The target was a CARD domain-containing protein from Saganbacteria, possibly just one domain of it.

Target sequence: MADNDAIIKLQEDIKRFLEVYQVLSPEGKAQFEAQMAGAIKDRDEKTKKLYQALLQAAKDGREIEEAIEEMKKASSS

Starting nanobody, numbered sequentially along the chain: DVQLVESGGGLVQPGGSLRLSCAASGRTSRIHVTGWFRQAPGKAREFVVAIRDDGIERDAVSLEGRFTISRDNAKNTVYLQINSLRPEDTAVYYCASARFAFPGLTYSRNIWNYWGQGTLVTVSS

In silico complex, binder last:
């Protein structure tokens, strides 16, 4: 529940995240993924799962509502 | 690559103001976030404020509004205006830039790709 509220607060950043990823070159996508992996490597497993779900939504070309639903599932497990 | 050069540091009396500059060169089209950090003697480097390429500012809550970030896109330069300077603001101020910002991760984390050499601000009577 608190994690769901945090996801909602980040909604505009999540939208930008999805939009930016979609237009990156393959080199840019690889760099994006490597930098996100580095940024989360010291975080707890719940946080890692959250950002992994967000990245997977971006790779799948999902819209913001679908991405938020996947992130909420990840934060509940 | 991106190069960042800070300038504008110096010696100032308490209550004074300084404007720091961060000039970017190189692959500046890859800069989507620019931020300022500071490191006081004997302390950890701390986040001060950042500005995104869409103009959204993110700052550290504890700074009481004394620090203002702005951007001049024509000059590829980001500014930090520091007002009402206090002795505890004495630090080396670093400019940093990032290609990507990630939701929910603080700007104090390992997202910063490029760093300047720093500029010293000394506040003393």
């Amino acid at each position: 529940m608190a994690d769901n509220d945090a996801i909602i607060k980040l909604q505009e950043d999540i939208k930008r995240f999805l939009e930016v990823y979609q237009v990156l070159s393959p080199e840019g996508k690889a760099q994006f993924e490597a930098q996100m992996a580095g940024a989360i490597k010291d975080r707890d497993e719940k946080t890692k799962k959250l950002y992994q779900a967000l990245l997977q939504a971006a790779k799948d070309g999902r819209e913001i509502e679908e991405a938020i639903e996947e992130m909420k599932k990840a934060s509940s497990s | 690559d991106v190069q960042l050069v800070e300038s504008g540091g110096g010696l100032v009396q308490p209550g004074g103001s300084l404007r720091l500059s961060c000039a970017a060169s190189g692959r500046t089209s890859r800069i989507h976030v620019t931020g300022w950090f500071r490191q006081a003697p004997g302390k950890a480097r701390e986040f001060v404020v950042a500005i995104r390429d869409d103009g959204i500012e993110r700052d550290a809550v504890s700074l009481e509004g004394r620090f203002t970030i702005s951007r001049d896109n024509a000059k590829n330069t980001v500014y930090l205006q520091i007002n009402s300077l206090r002795p505890e603001d004495t630090a080396v101020y670093y400019c940093a830039s990032a290609r990507f910002a990630f939701p929910g991760l603080t700007y104090s984390r390992n997202i910063w790709n490029y760093w300047g050499q720093g500029t010293l601000v000394t506040v003393s009577s």

All structures and outcomes here came from computer predictions, and none were measured.

Round 1 made two replacements in the binder's CDR3, Y107D and N110D. Y107 had no consistent contact with the target, and N110 only grazed target A39. The variant was predicted to bind much better and became the running best. D107 formed a salt bridge with target R43, while D110 rested against G38 and A39 and hydrogen-bonded through its backbone to Q35, as did binder I111. An acid beside the target's arginine was a plausible source of the gain, though neither replacement was tested alone.

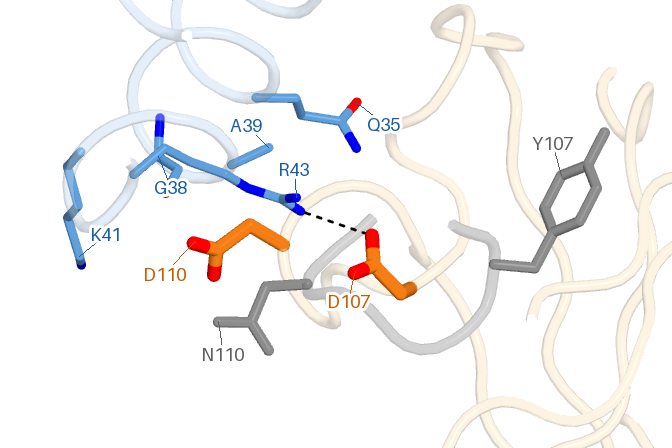
Y107D and N110D near target Q35, G38, A39, K41 and R43, with old side chains gray, new ones orange and target residues blue. The close-ups each come from a single predicted structure, whose polar contacts are dashed; only those that persist from model to model count as bonds in the text.

Round 2 combined R30S in CDR1 with R99L, F102L and D110N in CDR3. Both arginines had salt bridges to target E27, and R99 also hydrogen-bonded to Q31. F102 lay against target F17, F32, Q35 and M36, and D110 sat at Q35, G38 and A39. In a word, the prediction was worse, by a wide margin. S30 lost contact, L99 touched target F32, L102 reached F17, M36, Y51 and L54, and N110 added a hydrogen bond to the G38 backbone. Losing the E27 bridges may have hurt in this pose, but the blame could not be divided.

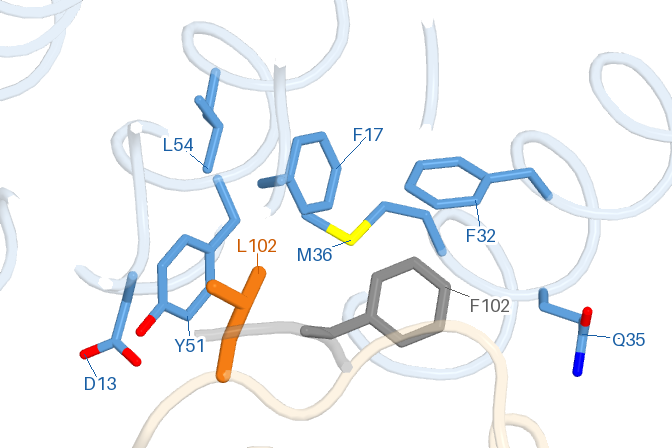
F102L among target D13, F17, F32, Q35, M36, Y51 and L54.

Round 3 paired I56T in CDR2 with F102L. I56 had no lasting contact, while F102 covered the target's hydrophobic patch around F17, F32 and M36. Set against the running best, this variant was a far weaker predicted binder. It could not be placed reliably, leaving no new contacts to read. The smaller leucine may have filled the patch less well in these surroundings.

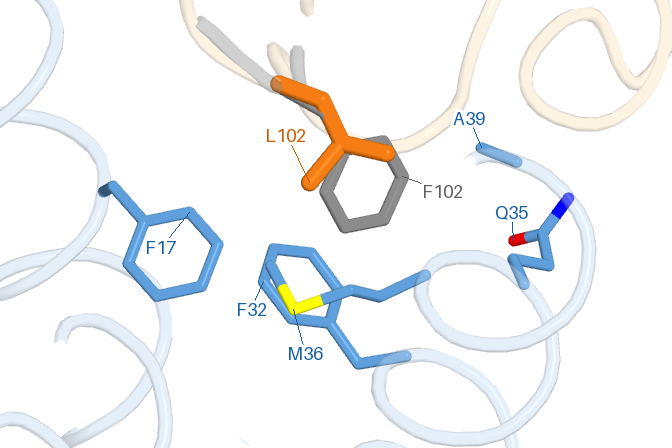
F102L beside target F17, F32, Q35, M36 and A39.

Round 4 tried P103L and D110N. P103 nestled against target D13, I14, F17 and L54 with a backbone hydrogen bond to Y51, and D110 lay along Q35, G38 and A39. The modelled complex was likely much looser than with the running best. N110 kept those contacts, but L103 touched only D13, and the salt bridges from binder R30, R58 and R99 disappeared. Proline restricts the backbone, so it may have held the loop in a shape that fitted this groove.

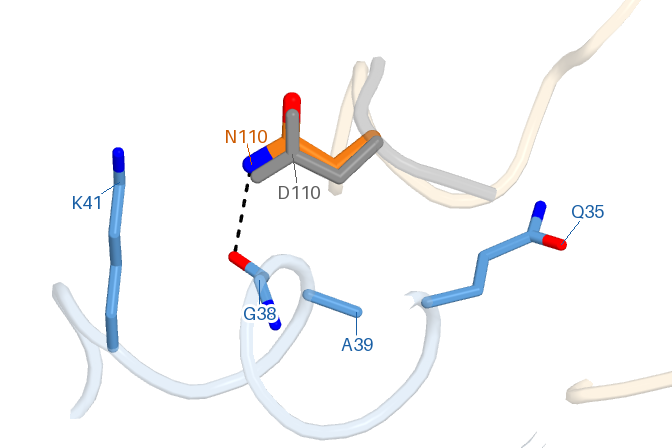
D110N next to target Q35, G38, A39 and K41.

Round 5 brought R52L in CDR2 together with F102Y, G104N and S108K. R52 bridged to target D13 and leaned on R16, F102 occupied the hydrophobic patch, G104 brushed L10, R43 and Y51, and S108 touched A39. The variant was predicted to bind much worse, and no dependable pose emerged. Leucine could not replace the salt bridge, and larger residues at 104 and 108 may have crowded the loop.

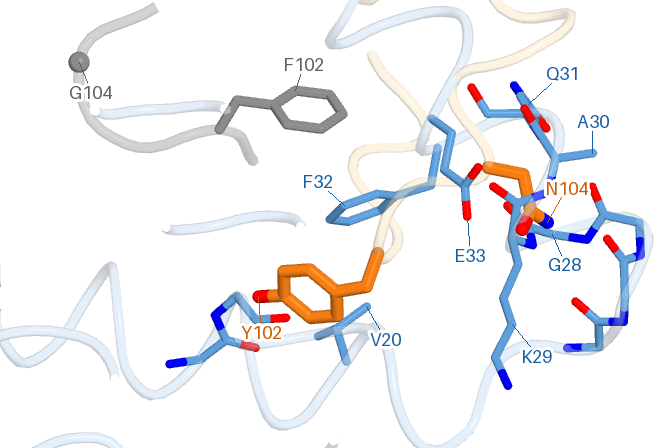
F102Y and G104N laid onto the earlier design's pose, with target residues including F17, V20, E27, Q31 and F32.

Round 6 changed CDR3 with R99H, F100T, S108W and W112T. R99 engaged target E27 and Q31, F100 lay on L24, Q31 and F32, S108 met A39, and W112 skimmed Q35. My one-word summary of the prediction would be worse, and greatly so. The binding geometry was unresolved. Threonine offers much less nonpolar surface than phenylalanine, which was one possible cost among several.

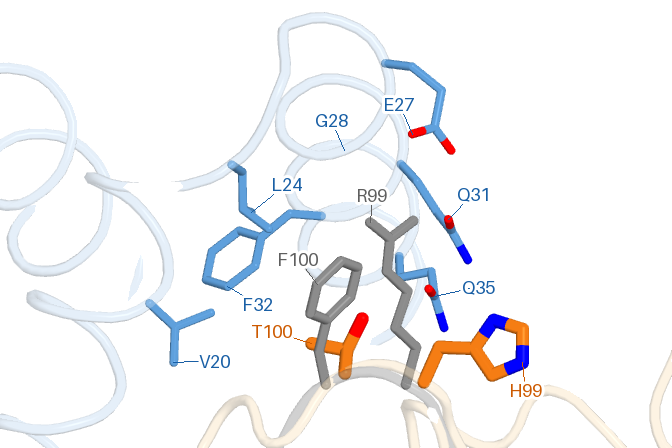
R99H and F100T laid onto the earlier design's pose, near target L24, E27, Q31 and F32.

Round 7 tested R30K, R52M, F100G and D107E. Binder R30, R52 and D107 formed salt bridges with target E27, D13 and R43 respectively, and F100 contacted L24, Q31 and F32. Compared with the running best, this was a much weaker binder in the prediction, with no trustworthy placement. Two replacements preserved charge, but methionine removed one and glycine removed an entire aromatic side chain, either of which could have mattered.

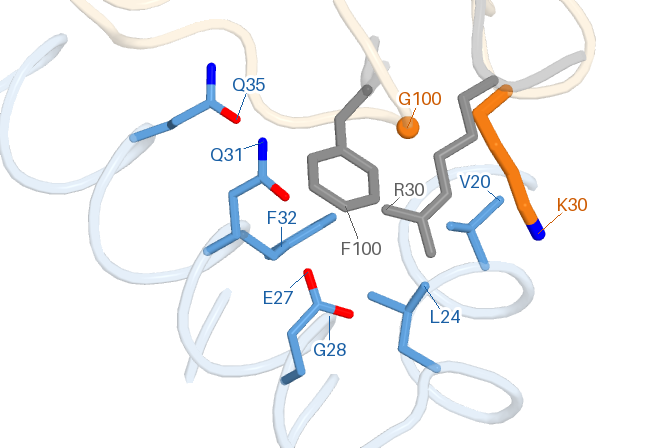
R30K and F100G laid onto the earlier design's pose, near target L24, E27, Q31 and F32.

Round 8 made the conservative replacements D54E, F100Y, F102Y and I111V. Binder D54 paired with target R16, the phenylalanines flanked target F32, and I111 hydrogen-bonded through its backbone to Q35. The computed complex was likely far looser than before. E54 and V111 kept their interactions, but Y100 lost Q31, and Y102 lost F17 while hydrogen-bonding to the F32 backbone. The bridges from binder R30, R58 and R99 also vanished. The added hydroxyls may have been awkward on such a nonpolar surface.

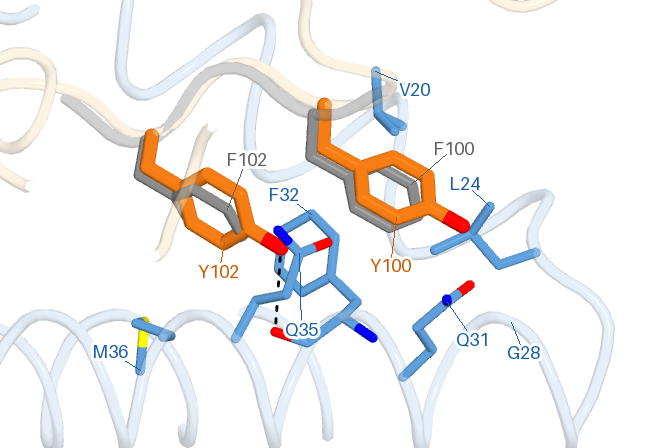
F100Y and F102Y near target L24, Q31, F32, Q35 and M36.

Round 9 paired F102Y, at the ring touching target F17, F32, Q35 and M36, with D107E, at the acid bridging to R43. The variant was expected to bind much worse, and its pose was too uncertain to interpret. Both replacements had appeared in earlier losers, so either an unwelcome hydroxyl or an overlong acid remained possible.

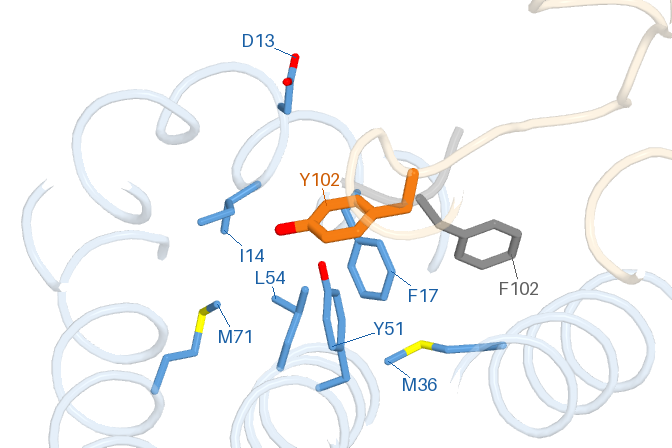
F102Y laid onto the earlier design's pose, among target D13, I14, F17, M36, Y51, L54 and M71.

Round 10 introduced D54L, G104Q, I111L and N113Q. Binder D54 had the salt bridge to target R16, G104 lightly touched L10, R43 and Y51, and both I111 and N113 hydrogen-bonded to Q35. Summed up in a word, the forecast was worse, again by a lot. No convincing complex was found. As in round 5, a side chain at 104 may have disturbed a turn suited to glycine, although a salt-bridging acid was removed too.

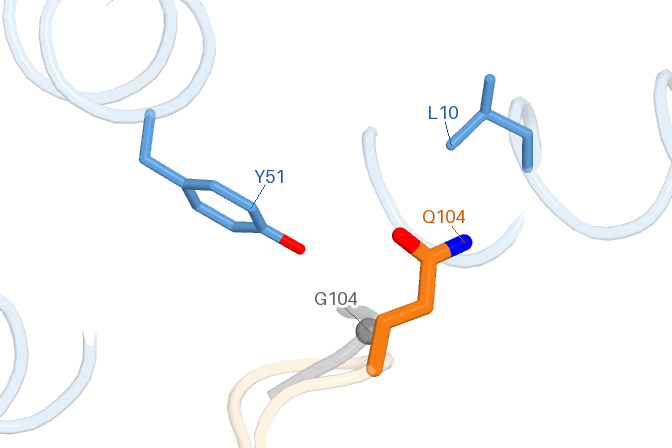
G104Q beside target L10 and Y51.

Round 11 combined R99Y and P103L with D107Y and D110N, which undid round 1. The old residues had engaged target E27 and Q31, the groove by F17 and Y51, R43, and the stretch from Q35 to A39, respectively. Next to the running best, the variant was a far weaker predicted binder and had no reliable pose. Disturbing so much of CDR3 at once probably left too little to anchor it.

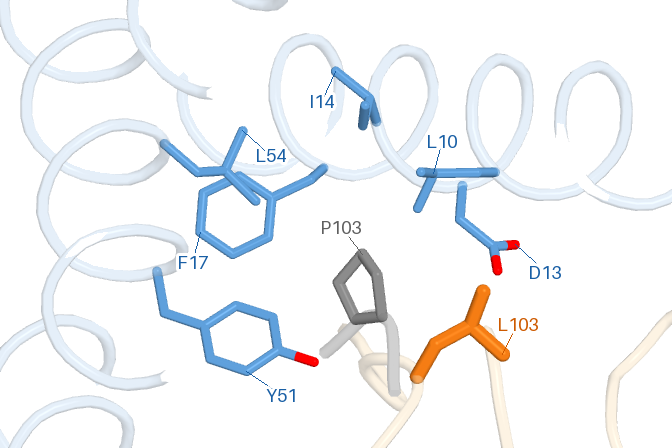
P103L among target L10, D13, I14, F17, Y51 and L54.

Round 12 tried R52N and P103R. R52 had paired with target D13, and P103 had sat against D13, I14, F17 and L54. The predicted complex was likely much looser than with the running best, and its arrangement stayed uncertain. Arginine might seem a good partner for D13, but at 103 it probably put a long, charged side chain into a mostly hydrophobic groove.

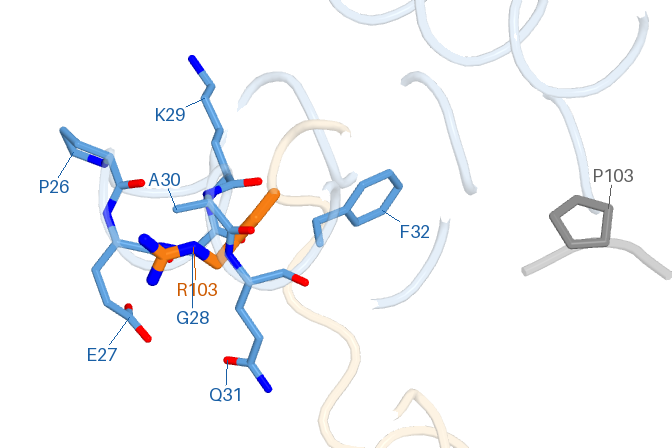
P103R laid onto the earlier design's pose, with target residues P26 through F32.

Round 13 made R30S and P103S, replacing one salt-bridge partner of target E27 and the proline in the groove. The variant was modelled to bind much worse. It adopted a different pose, with S30 out of contact and S103 only glancing off target A39. Hydrophobic, charged and small polar residues at 103 had now all accompanied losses, suggesting a role for proline's shape, though it was never replaced alone.

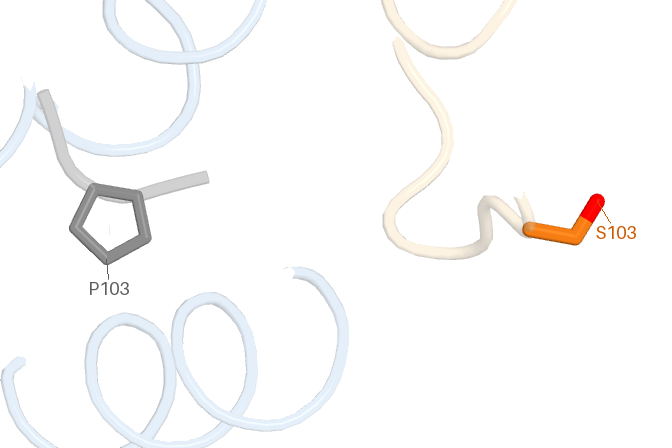
P103S with the old binder laid onto the new pose, where no target residue is close enough to be drawn.

Round 14 tested D54E, R58L, R99N and N113D. Binder D54, R58 and R99 bridged to target R16, D13 and E27 respectively, and N113 hydrogen-bonded to Q35. The one-word prediction was worse, and by a large amount. E54 and D113 preserved their interactions, but L58 hardly reached D13, N99 lost contact, and binder R30 let go of E27. Giving up those salt bridges with little in return probably contributed.

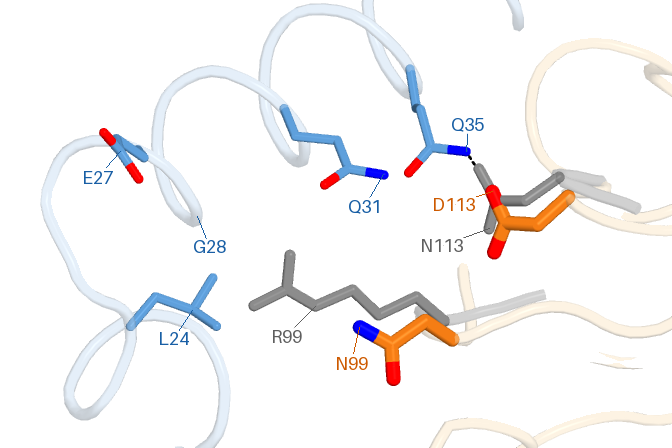
R99N and N113D near target L24, E27, G28, Q31 and Q35.

Round 15 brought R99P, L105M, D107E and S108K. R99 engaged target E27 and Q31, L105 rested on I40 and Y51, D107 paired with R43, and S108 touched A39. Against the running best, this was predicted to be a much weaker binder. Without a credible pose, there were no contacts to explain it. Proline may have bent the base of CDR3, or lysine may have been repelled by target R43.

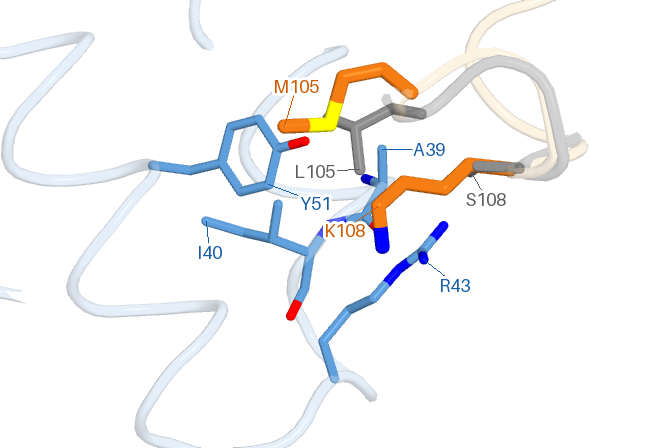
L105M and S108K laid onto the earlier design's pose, near target A39, I40, R43 and Y51.

Round 16 combined H32Y in CDR1 with I56T, R99L and F102L. Binder H32 and I56 had no regular contacts, R99 engaged target E27 and Q31, and F102 covered F17, F32, Q35 and M36. The modelled complex was likely tighter, and this variant became the running best.

The pose shifted. Binder Y32 hydrogen-bonded to target D13 and lay against D13 and R16, and T56 met K9. L99 touched V20, and both it and binder S29 made backbone hydrogen bonds to R16. L102 sat among target D13, F17, M36, Y51 and L54. Binder R52 gained a salt bridge to E12, while the R30 bridge to E27 and the D54 bridge to R16 were lost.

I56T, R99L and F102L had each appeared in losing variants, so their value apparently depended on context. The tyrosine may have stabilized a pose that suited both leucines, but H32Y was never isolated and the credit belonged to the set.

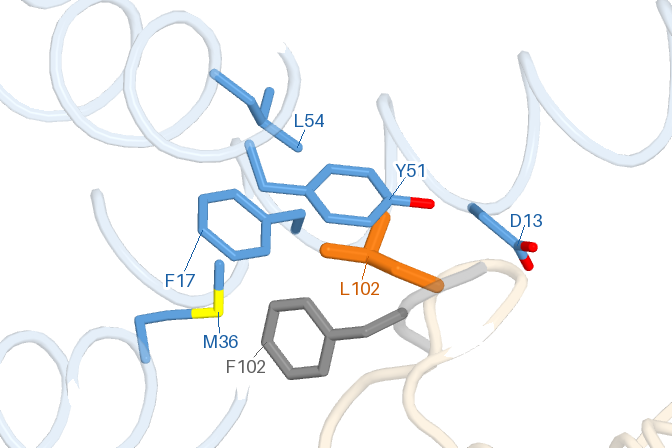
F102L with the old binder laid onto the new pose, among target D13, F17, M36, Y51 and L54.

Round 17 tried R58Y and D110K. R58 had a salt bridge to target D13, and D110 lay on G38 and A39 with a backbone hydrogen bond to Q35. The variant was predicted to bind about as well, so the running best stayed. Y58 hydrogen-bonded to D13 and touched K9, and K110 kept the old contacts despite approaching the positive target K41. Binder R52 lost its bridge to E12, while D54 moved clear of that like charge. Position 110 seemed to work largely through its backbone, although opposing effects could have cancelled.

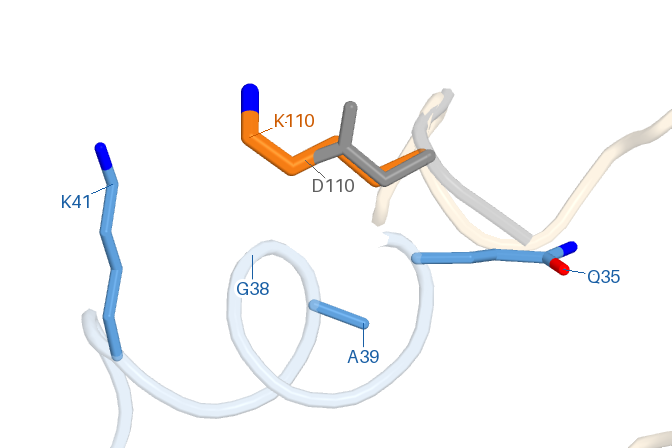
D110K next to target Q35, G38, A39 and K41.

The best design overall came from round 16 and carried H32Y, I56T, R99L, F102L, Y107D and N110D. It was predicted to bind far better than the start, with moderate confidence in the modelled interface.

Final sequence: DVQLVESGGGLVQPGGSLRLSCAASGRTSRIYVTGWFRQAPGKAREFVVAIRDDGTERDAVSLEGRFTISRDNAKNTVYLQINSLRPEDTAVYYCASALFALPGLTDSRDIWNYWGQGTLVTVSS

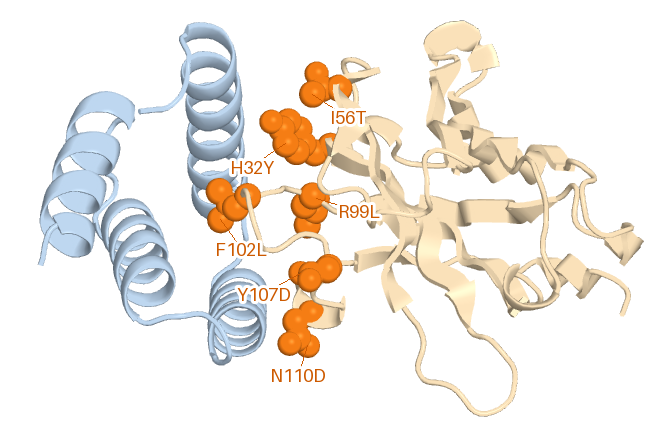
The whole final complex, with the target pale blue, the binder pale orange and side chains that differ from the start as orange spheres.

The predictions favored a hydrophobic CDR3 core, with binder F100, L102, P103 and L105 covering target L10, F17, F32, M36, I40, Y51 and L54. At one edge they favored aspartate at binder 107 facing target R43, a small residue at 108 against A39, and a backbone hydrogen bond from 110 to Q35. At the other, they favored polar partners for target E12 and D13, supplied by binder Y32, R52 and R58, with tyrosine apparently tolerable at 58. Leucines at 99 and 102 were favored only alongside Y32 and T56, in a pose that no longer needed the salt bridges to target E27.

The predictions disfavored variants that replaced binder R52 or P103, shrank F100, put tyrosine at 102, enlarged G104 or S108, or lengthened D107 to glutamate. All of these were tried in combinations and before the pose shifted, so they are cautions rather than firm rules.